The target is molybdopterin-guanine dinucleotide biosynthesis protein B from Bacillales.

Target sequence: MKCLQIVGYKNSGKTTLINKLIKVCHDNQLTVSTIKHHGHGVEDISMDHKEVDSLSFIKNGAQESIVLGKQLMERVTKVDKSLEQIIAEDLSVIPDILLIEGFKHEQYPKVLLTKEADTLEKELENVIYSLNAFDIEENKIFIKWFQNWLEKE

Starting minibinder sequence: GEKERRLIRFFRQYMNFLRFFVEEFSGGKKPEDPKTKRILKKLVEKLIRFFKQRRRRDGIRAREQVEELIRFMRKNLDEEDYEELKRRLLAR

Predicted starting complex, target first:
Amino acid sequence: MKCLQIVGYKNSGKTTLINKLIKVCHDNQLTVSTIKHHGHGVEDISMDHKEVDSLSFIKNGAQESIVLGKQLMERVTKVDKSLEQIIAEDLSVIPDILLIEGFKHEQYPKVLLTKEADTLEKELENVIYSLNAFDIEENKIFIKWFQNWLEKE
Amino acid sequence: GEKERRLIRFFRQYMNFLRFFVEEFSGGKKPEDPKTKRILKKLVEKLIRFFKQRRRRDGIRAREQVEELIRFMRKNLDEEDYEELKRRLLAR
């Protein structure tokens, strides 16, 4: 299991880039799982989203809500777990690649998404790549770098 | 063969993750913090489960990897957890 964090300011393109990286992993026949930190200063998942049935049930006092589809399951549960507890306890498989959106102060190898002069990089450890995800050429170069990173042990 | 190389790569990458965990959360030493001990035990249990499943599915012995995991567990788990997980690893 190889881990990579994707970090950056709000609206720096983290989710869009992660979706591209998932496609790259899939095209290379690699399994991928994702973990996301829901925004700094946000106390619960529902803070930035329109209300969905599962989150409504939690807001009204349910401990857990499960939605089962034909091939998909959604679970919303009240927890107080560290990133490492989630990795140990809540990943149902061992993926080839674990992509982590946020958790910027964690020590995993990370890609930093920037828009302007880099003040965030100075606060972070183990930044192995930095780019403006909206710059087309930087994005293309990064995807090539990521493909090579997938082949490294 | 090819299945054996894939299993060895899977095992090696997860062992790298386990060593990273011990380095970051225990300073490269045997964990003493109860929360860290519990997390490490669960990470090792997960490897044992998936590694045994793939070995059995594909008829792979992987004796060197089994010995490496035993050495890792001996170094990084307390005696009770080491003996428990070693038995589960070696069981048929």
């Amino acid at each position: 299991m190889k881990c990579l964090q994707i970090v950056g300011y709000k609206n720096s393109g983290k989710t869009t880039l992660i979706n591209k990286l998932i496609k790259v992993c899939h095209d290379n026949q690699l399994t991928v799982s994702t973990i996301k930190h829901h925004g700094h200063g946000v106390e619960d998942i529902s803070m930035d989203h329109k209300e969905v049935d599962s989150l409504s049930f939690i807001k009204n006092g349910a401990q857990e809500s499960i939605v089962l589809g034909k091939q998909l399951m959604e679970r919303v549960t009240k927890v107080d777990k560290s990133l490492e507890q989630i990795i140990a306890e809540d990943l149902s498989v061992i993926p080839d690649i674990l992509l982590i959106e946020g958790f910027k102060h964690e020590q995993y190898p990370k890609v930093l998404l920037t828009k302007e002069a880099d003040t965030l990089e100075k606060e972070l450890e183990n930044v192995i790549y930095s780019l403006n995800a909206f710059d087309i050429e930087e994005n293309k170069i990064f995807i090539k770098w990521f493909q090579n990173w997938l082949e490294k042990e | 063969g090819e299945k054996e190389r894939r299993l060895i790569r899977f095992f090696r990458q997860y062992m790298n993750f386990l060593r990273f965990f011990v380095e970051e959360f225990s300073g490269g030493k045997k964990p003493e913090d109860p929360k860290t001990k519990r997390i490490l035990k669960k990470l090792v249990e997960k490897l044992i489960r998936f590694f045994k499943q793939r070995r059995r599915r594909d008829g792979i012995r992987a004796r060197e990897q089994v010995e490496e995991l035993i050495r890792f567990m001996r170094k990084n788990l307390d005696e009770e957890d080491y003996e428990e997980l070693k038995r589960r690893l070696l069981a048929r």

Every structure and outcome here reflects how a computer model sees the interface, rather than a laboratory measurement.

## Step 1: Positions 20 and 25

What does Phe20Tyr/Phe25Asp do in the binder's first helix?

Prediction: Affinity falls sharply, and no reliable bound arrangement emerges. Originally, Phe20 rests against the target's Gln107 and Tyr108, and Phe25 against its Glu84. Aspartate beside that glutamate could be repulsive, though the new tyrosine may share the blame. The starting sequence remains the working design.

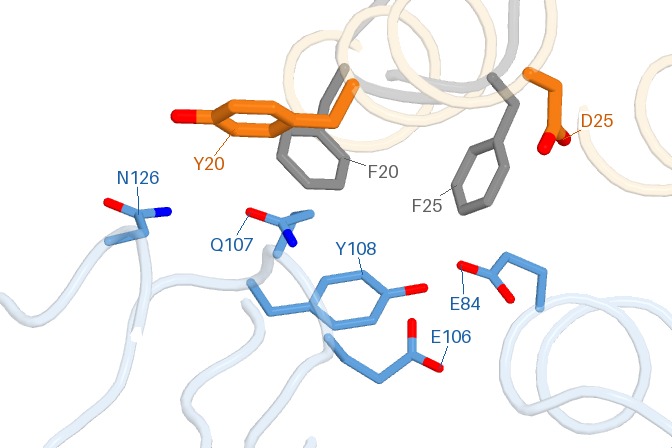
Phe20Tyr/Phe25Asp near target Glu84, Gln107 and Tyr108, with old side chains gray, new ones orange and target residues blue. Only one of the repeated predictions is pictured each time, with dashes for its possible hydrogen bonds; the discussion ignores those that don't recur across predictions.

## Step 2: Positions 21 and 35

How does Phe21Val/Lys35Met, one mutation in each contacting helix, compare?

Prediction: It underperforms in silico and is dropped. Valine seems too short to maintain Phe21's contact with target Glu84. Met35 still lies against target Gln85 but cannot form the lysine's hydrogen bond.

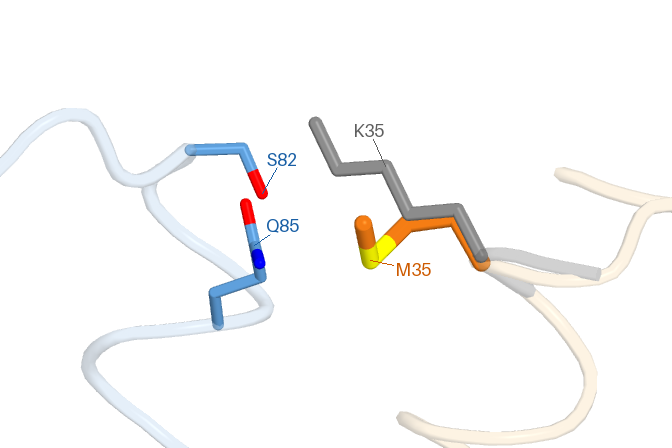
Lys35Met beside target Ser82 and Gln85.

## Step 3: Positions 13 and 25

What about Gln13Asn/Phe25Lys in the first helix?

Prediction: Affinity rises, making this the working design. The shorter Asn13 keeps glutamine's contact with target Lys2 and adds Met1. Lys25 preserves the packing against target Glu84 and forms a salt bridge with it, while binder Arg12 now meets target Glu153. Together with step 1, this suggests that positive charge suits the Glu84 neighborhood.

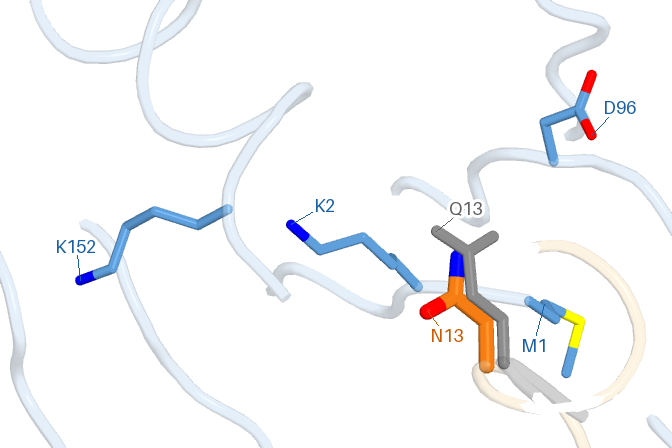
Gln13Asn with target Met1, Lys2 and Asp96.

## Step 4: Positions 24 and 39

Does Glu24Arg/Ile39Tyr, a charge reversal plus a larger side chain, make a difference?

Prediction: The pair is tolerated, with no clear gain, and is not kept. Arg24 still touches target Gln107 and adds a salt bridge to Glu125. Tyr39 extends isoleucine's contacts with target Glu84 and Gln85 to Ala88. Possibly offsetting this, binder Lys35 leaves target Gln85, and binder Lys46 loses a hydrogen bond to target Ala88.

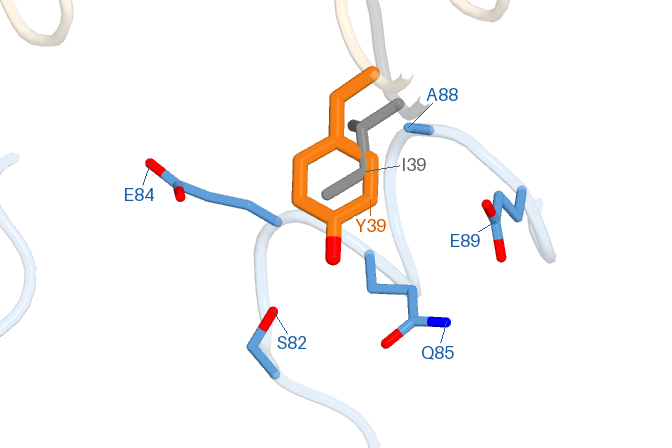
Ile39Tyr alongside target Glu84, Gln85 and Ala88.

## Step 5: Positions 46 and 50

How does the second helix respond to Lys46Ser/Phe50Ile?

Prediction: The complex is strongly destabilized, with no dependable binding geometry, so both mutations are discarded. Lys46 normally donates hydrogen bonds to the backbone of target Ile87, Ala88 and Leu91, where a helix gives way to a loop. Serine probably cannot reach those carbonyls. Isoleucine also replaces the ring that covers target Val93 and Ile94.

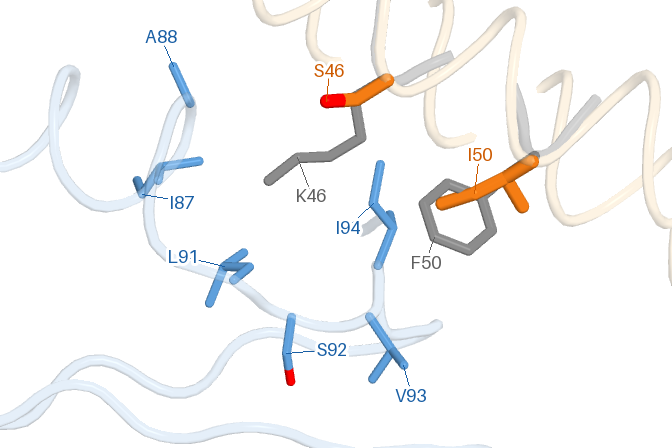
Lys46Ser/Phe50Ile by target Ile87, Ala88, Leu91, Val93 and Ile94.

## Step 6: Positions 17 and 47

What follows from Phe17Tyr/Leu47Ala?

Prediction: Affinity is about level, and the working design stands. Tyr17 retains phenylalanine's packing against target Met1, Cys3, Ile87 and Tyr108, adding a hydrogen bond to Tyr108. Ala47, like leucine, only grazes target Ile94. Small gains elsewhere may be balanced by binder Lys46 losing two backbone hydrogen bonds and binder Phe50 leaving target Val93.

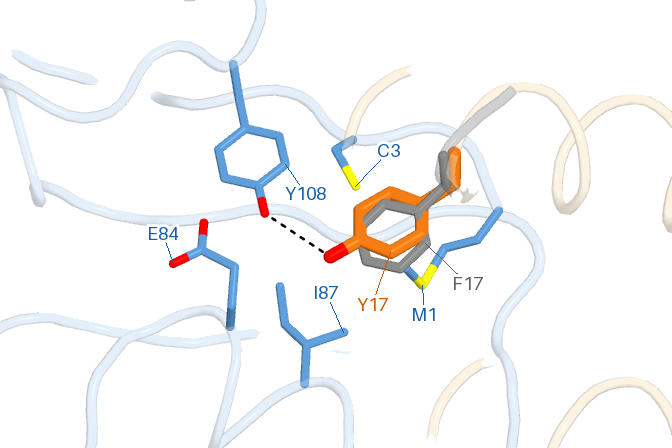
Phe17Tyr among target Met1, Cys3, Ile87 and Tyr108.

## Step 7: Positions 12 and 14

How does Arg12Tyr/Tyr14Leu fare in the first helix?

Prediction: It underperforms badly in silico and is set aside. Uncharged Tyr12 gives up arginine's salt bridge to target Glu153 and finds no lasting partner. Leu14 still contacts target Ile94, as tyrosine did. On the second helix, Lys42 loses its bridge to target Glu89 and Lys46 its hydrogen bond to target Ile87, hinting at a wider disturbance.

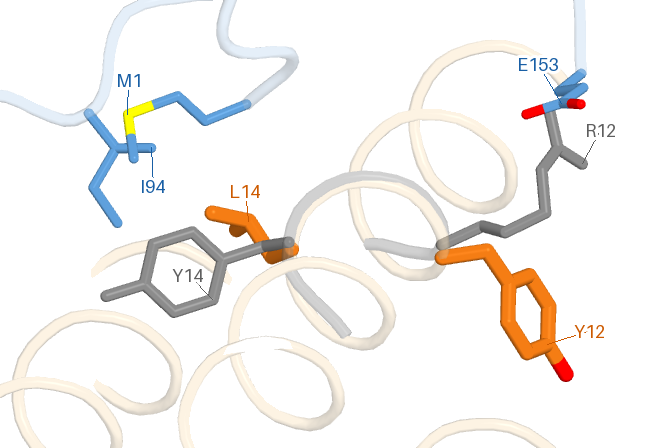
Arg12Tyr/Tyr14Leu with target Met1, Ile94 and Glu153.

## Step 8: Positions 9 and 43

What happens with Arg9Gly/Leu43Ala, which shortens a side chain on each helix?

Prediction: The pair is severely damaging, leaves the binder's placement uncertain and is rejected. Glycine removes Arg9's hydrogen bond to the backbone of target Leu150 and may loosen the binder's helix. Alanine probably leaves a gap where Leu43 meets target Ile87 and Ala88.

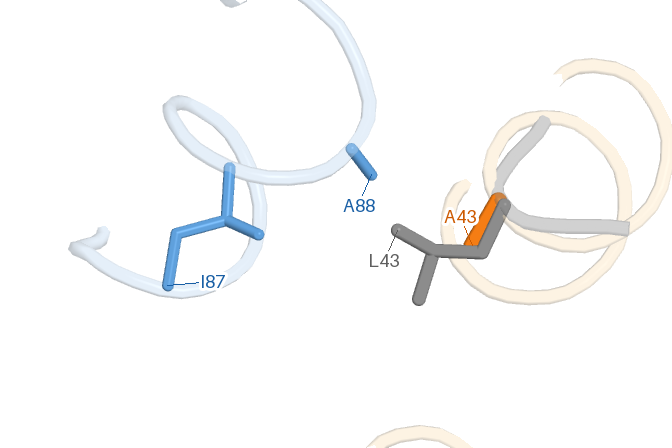
Leu43Ala opposite target Ile87 and Ala88.

## Step 9: Positions 43 and 47

And Leu43Phe/Leu47Phe, which puts two rings on the second helix?

Prediction: The mutations stabilize the complex and join the working design. Phe43 keeps leucine's contacts with target Ile87 and Ala88 and also reaches Glu84. Phe47 settles against target Ile94, which leucine only brushed. Better coverage of this largely nonpolar patch is a plausible explanation, even though binder Phe17 loses touch with target Ile87.

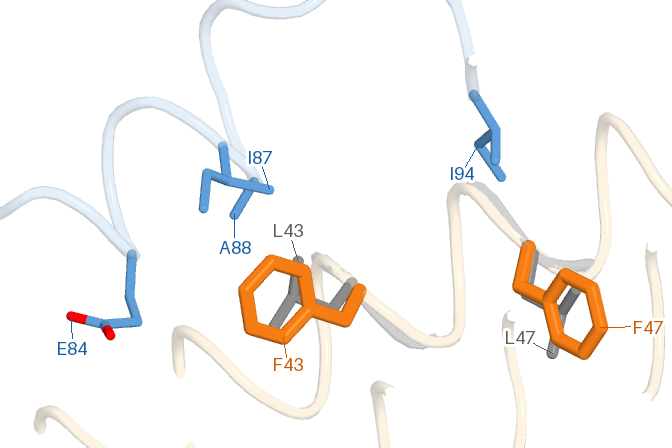
Leu43Phe/Leu47Phe with target Glu84, Ile87, Ala88 and Ile94.

## Step 10: Positions 10 and 17

What comes of Phe10Leu/Phe17Leu, the opposite exchange on the first helix?

Prediction: Affinity falls steeply, so both phenylalanines stay. Phe10 sits against target Ile94, and Phe17 against target Met1, Cys3 and Tyr108, whereas the leucines only skim these residues. Several second-helix contacts also vanish. Being hydrophobic is apparently not enough, and the reach of a ring may matter at one or both sites.

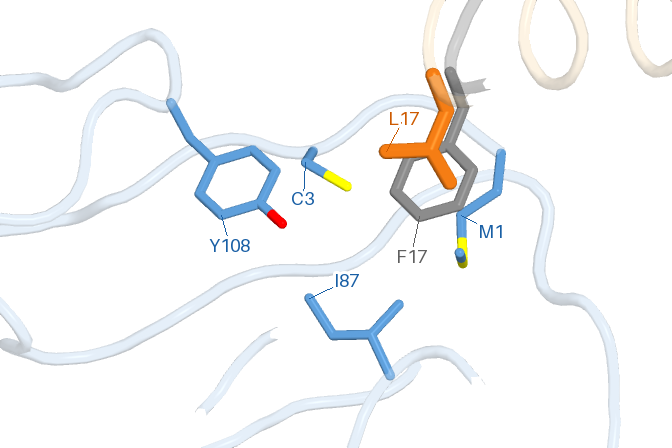
Phe17Leu facing target Met1, Cys3, Ile87 and Tyr108.

## Step 11: Positions 20 and 46

Where does Phe20Asn/Lys46Arg leave the design?

Prediction: This variant underperforms in silico and goes no further. Asn20 cannot sustain the ring's contacts with target Gln107 and Tyr108. Arg46 still binds the target backbone, trading Ile87 for Glu89, so lost packing at position 20 seems the likelier cause. Binder Glu24 also ends up near the like charge of target Glu125.

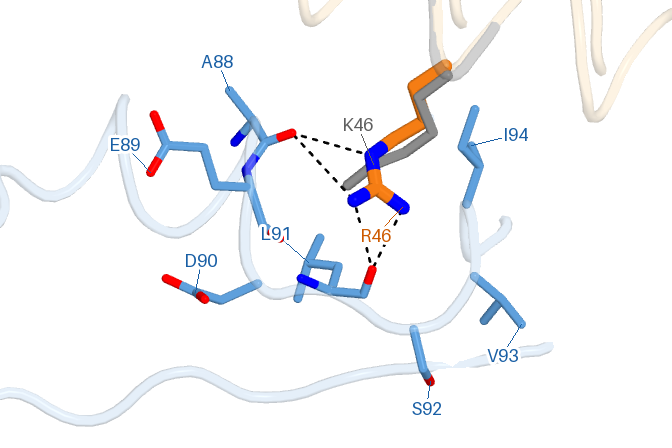
Lys46Arg beside target Ala88, Glu89, Leu91 and Ile94.

## Step 12: Positions 10 and 24

What is the effect of Phe10Trp/Glu24Arg in the first helix?

Prediction: The pair is advantageous and is carried forward. Trp10 keeps the packing on target Ile94 and adds a hydrogen bond to its backbone, which phenylalanine's ring cannot do. Arg24 retains glutamate's contact with target Gln107, while gaining a salt bridge to Glu84 and a hydrogen bond to Tyr108. Binder Asn13 also forms a backbone-to-backbone hydrogen bond with target Met1. Arg24 brought no net gain in step 4, so its value may depend on the surrounding residues.

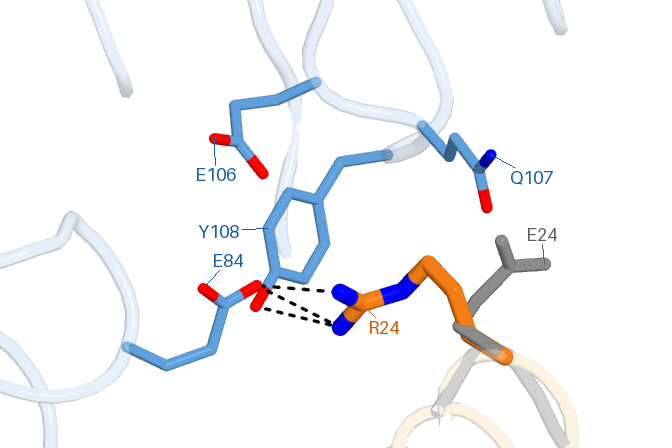
Glu24Arg with target Glu84, Gln107 and Tyr108.

## Step 13: Positions 17 and 20

How do two further tryptophans, Phe17Trp/Phe20Trp, compare?

Prediction: They destabilize the complex and are not adopted. Both preserve the phenylalanines' contacts, and Trp17 adds target Ile87, but binder Arg24 loses its hydrogen bond to target Tyr108. Crowding around that tyrosine is possible, although the contacts offer no clear explanation.

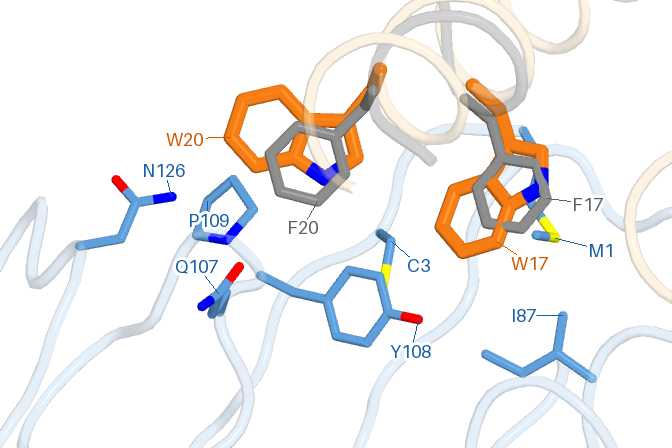
Phe17Trp/Phe20Trp around target Met1, Cys3, Ile87, Gln107 and Tyr108.

## Step 14: Positions 9 and 35

What does Arg9Met/Lys35Arg change?

Prediction: Affinity hardly moves, and the working design is unchanged. Met9 gives up arginine's hydrogen bond to target Leu150 and only lightly touches Leu30 and Glu151. Arg35 hydrogen-bonds to target Gln85, where lysine simply packed, and binder Arg6 bonds to the backbone of target Gln29. Arg9's bond therefore seems replaceable.

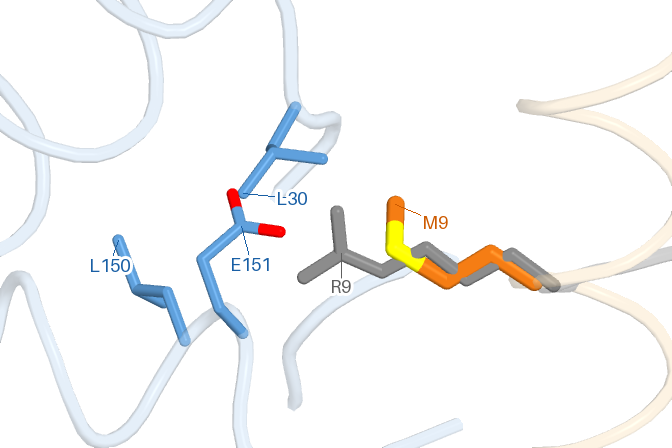
Arg9Met near target Leu30, Leu150 and Glu151.

## Step 15: Positions 12 and 42

What if two basic side chains trade identities, as in Arg12Lys/Lys42Arg?

Prediction: The swap is tolerated but offers no advantage and is not retained. Lys12 maintains the salt bridge to target Glu153, and Arg42 the one to target Glu89. Positive charge appears to count for more here than which residue supplies it.

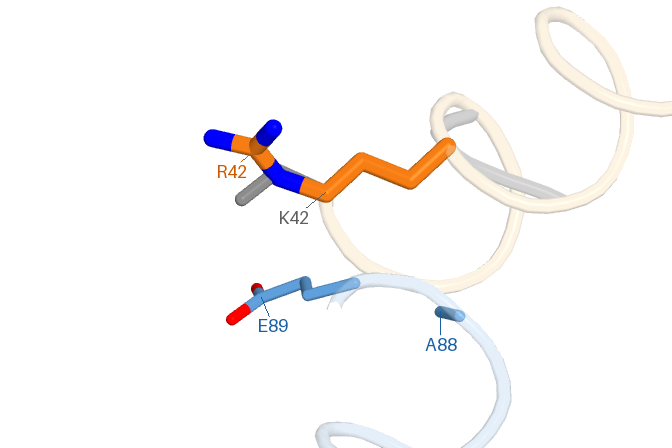
Lys42Arg next to target Ala88 and Glu89.

## Step 16: Positions 17 and 24

How does the first helix handle Phe17Leu/Arg24Tyr?

Prediction: Affinity falls, and neither mutation is kept. Leu17 again makes only glancing contact with target Met1, Cys3 and Tyr108. Tyr24 stays against target Gln107 but lacks arginine's salt bridge to Glu84 and hydrogen bond to Tyr108. Either loss could contribute, as could binder Lys42's broken bridge to target Glu89.

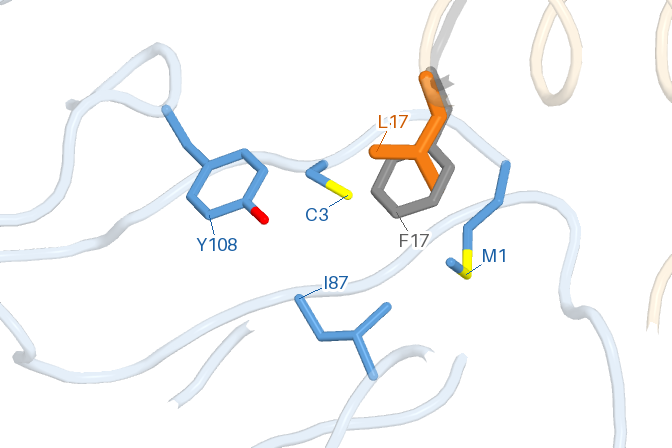
Phe17Leu with target Met1, Cys3, Ile87 and Tyr108.

## Step 17: Positions 10 and 39

What results from Trp10Phe/Ile39Phe?

Prediction: The pair is highly damaging and is left out. Phe10 still packs against target Ile94 but forfeits tryptophan's hydrogen bond. Phe39 touches target Glu84 and Gln85, as isoleucine did, while binder Lys42, Phe43 and Lys46 each lose a contact. The ring may unsettle its neighbors, but tyrosine was tolerated here in step 4, before Phe43 arrived, so bulk alone is an incomplete explanation.

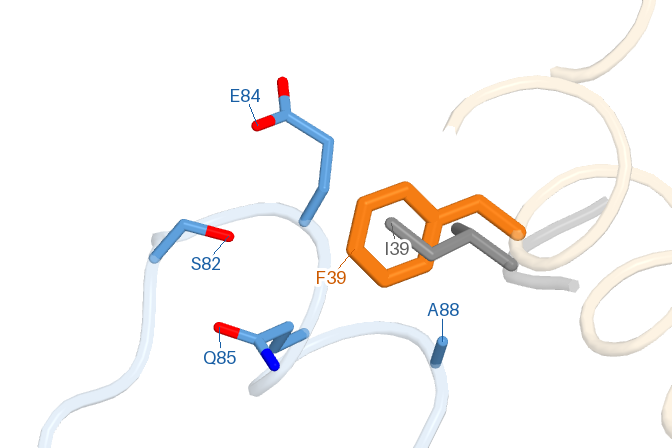
Ile39Phe by target Glu84, Gln85 and Ala88.

## Step 18: Positions 9 and 43

How does Arg9Gly/Phe43Arg perform?

Prediction: It underperforms in silico and is not taken up. Gly9 loses the hydrogen bond to target Leu150 and has no stable contact. Arg43 keeps the ring's packing on target Ile87 and Ala88, and forms both a salt bridge and a backbone hydrogen bond with Glu84. Those gains may be outweighed by glycine's flexibility or by placing a charge against nonpolar residues.

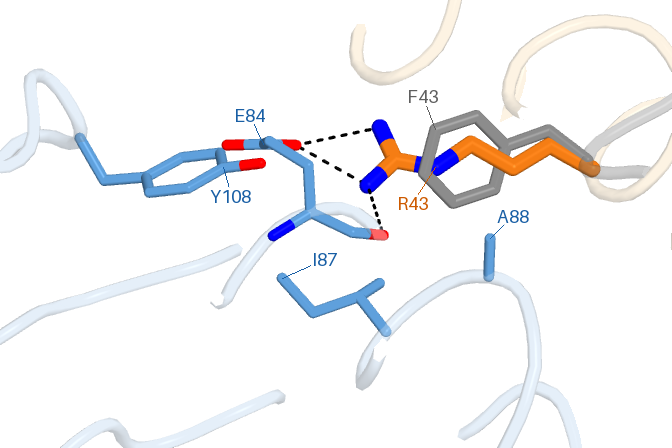
Phe43Arg among target Glu84, Ile87, Ala88 and Tyr108.

## What the predictions favor

The best design is the one from step 12, carrying Phe10Trp/Gln13Asn/Glu24Arg/Phe25Lys/Leu43Phe/Leu47Phe. It far outperforms the starting sequence in silico, and its interface is modelled with confidence.

Final sequence: GEKERRLIRWFRNYMNFLRFFVERKSGGKKPEDPKTKRILKKFVEKFIRFFKQRRRRDGIRAREQVEELIRFMRKNLDEEDYEELKRRLLAR

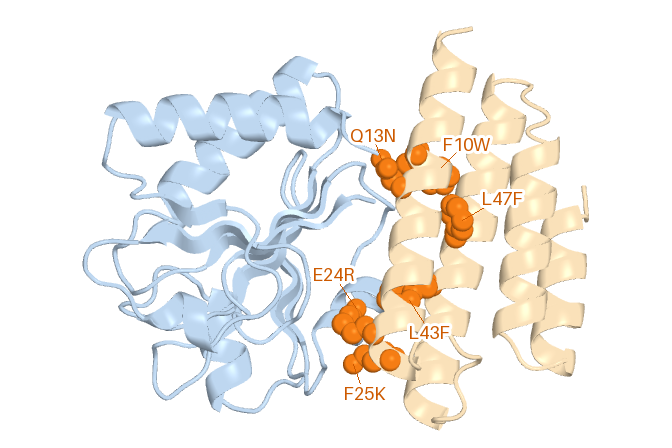
The final complex, with the target pale blue, the binder pale orange and side chains that differ from the start as orange spheres.

Because mutations came in pairs, individual preferences are inferences. The predictions favor aromatic cover for the target's nonpolar surface. Binder Trp10, Tyr14, Phe47 and Phe50 gather around target Ile94, with tryptophan also bonding to its backbone, while binder Phe43 covers target Ile87 and Ala88. Near target Tyr108, phenylalanine suits binder positions 17 and 20, and tyrosine is tolerated at 17. Binder Phe21 and Ile39 pack against target Glu84.

Around these sit the polar contacts. The target's Glu153, Glu84 and Glu89 favor positive side chains at binder positions 12, 24 and 42, respectively. Lys25 is also compatible, though its salt bridge is absent from the final model. Binder position 46 appears to need a long hydrogen-bond donor for the target backbone at Ile87, Ala88 and Leu91, and the compact binder Asn13 fits against target Met1 and Lys2.

The predictions argue against shrinking the rings at binder positions 10, 17, 20, 21 and 50, shortening Lys46, or putting glycine at 9 or an acid at 25. Extra bulk also calls for care, since tryptophans at 17 and 20 together, and phenylalanine at 39, appear only in variants with lower predicted affinity.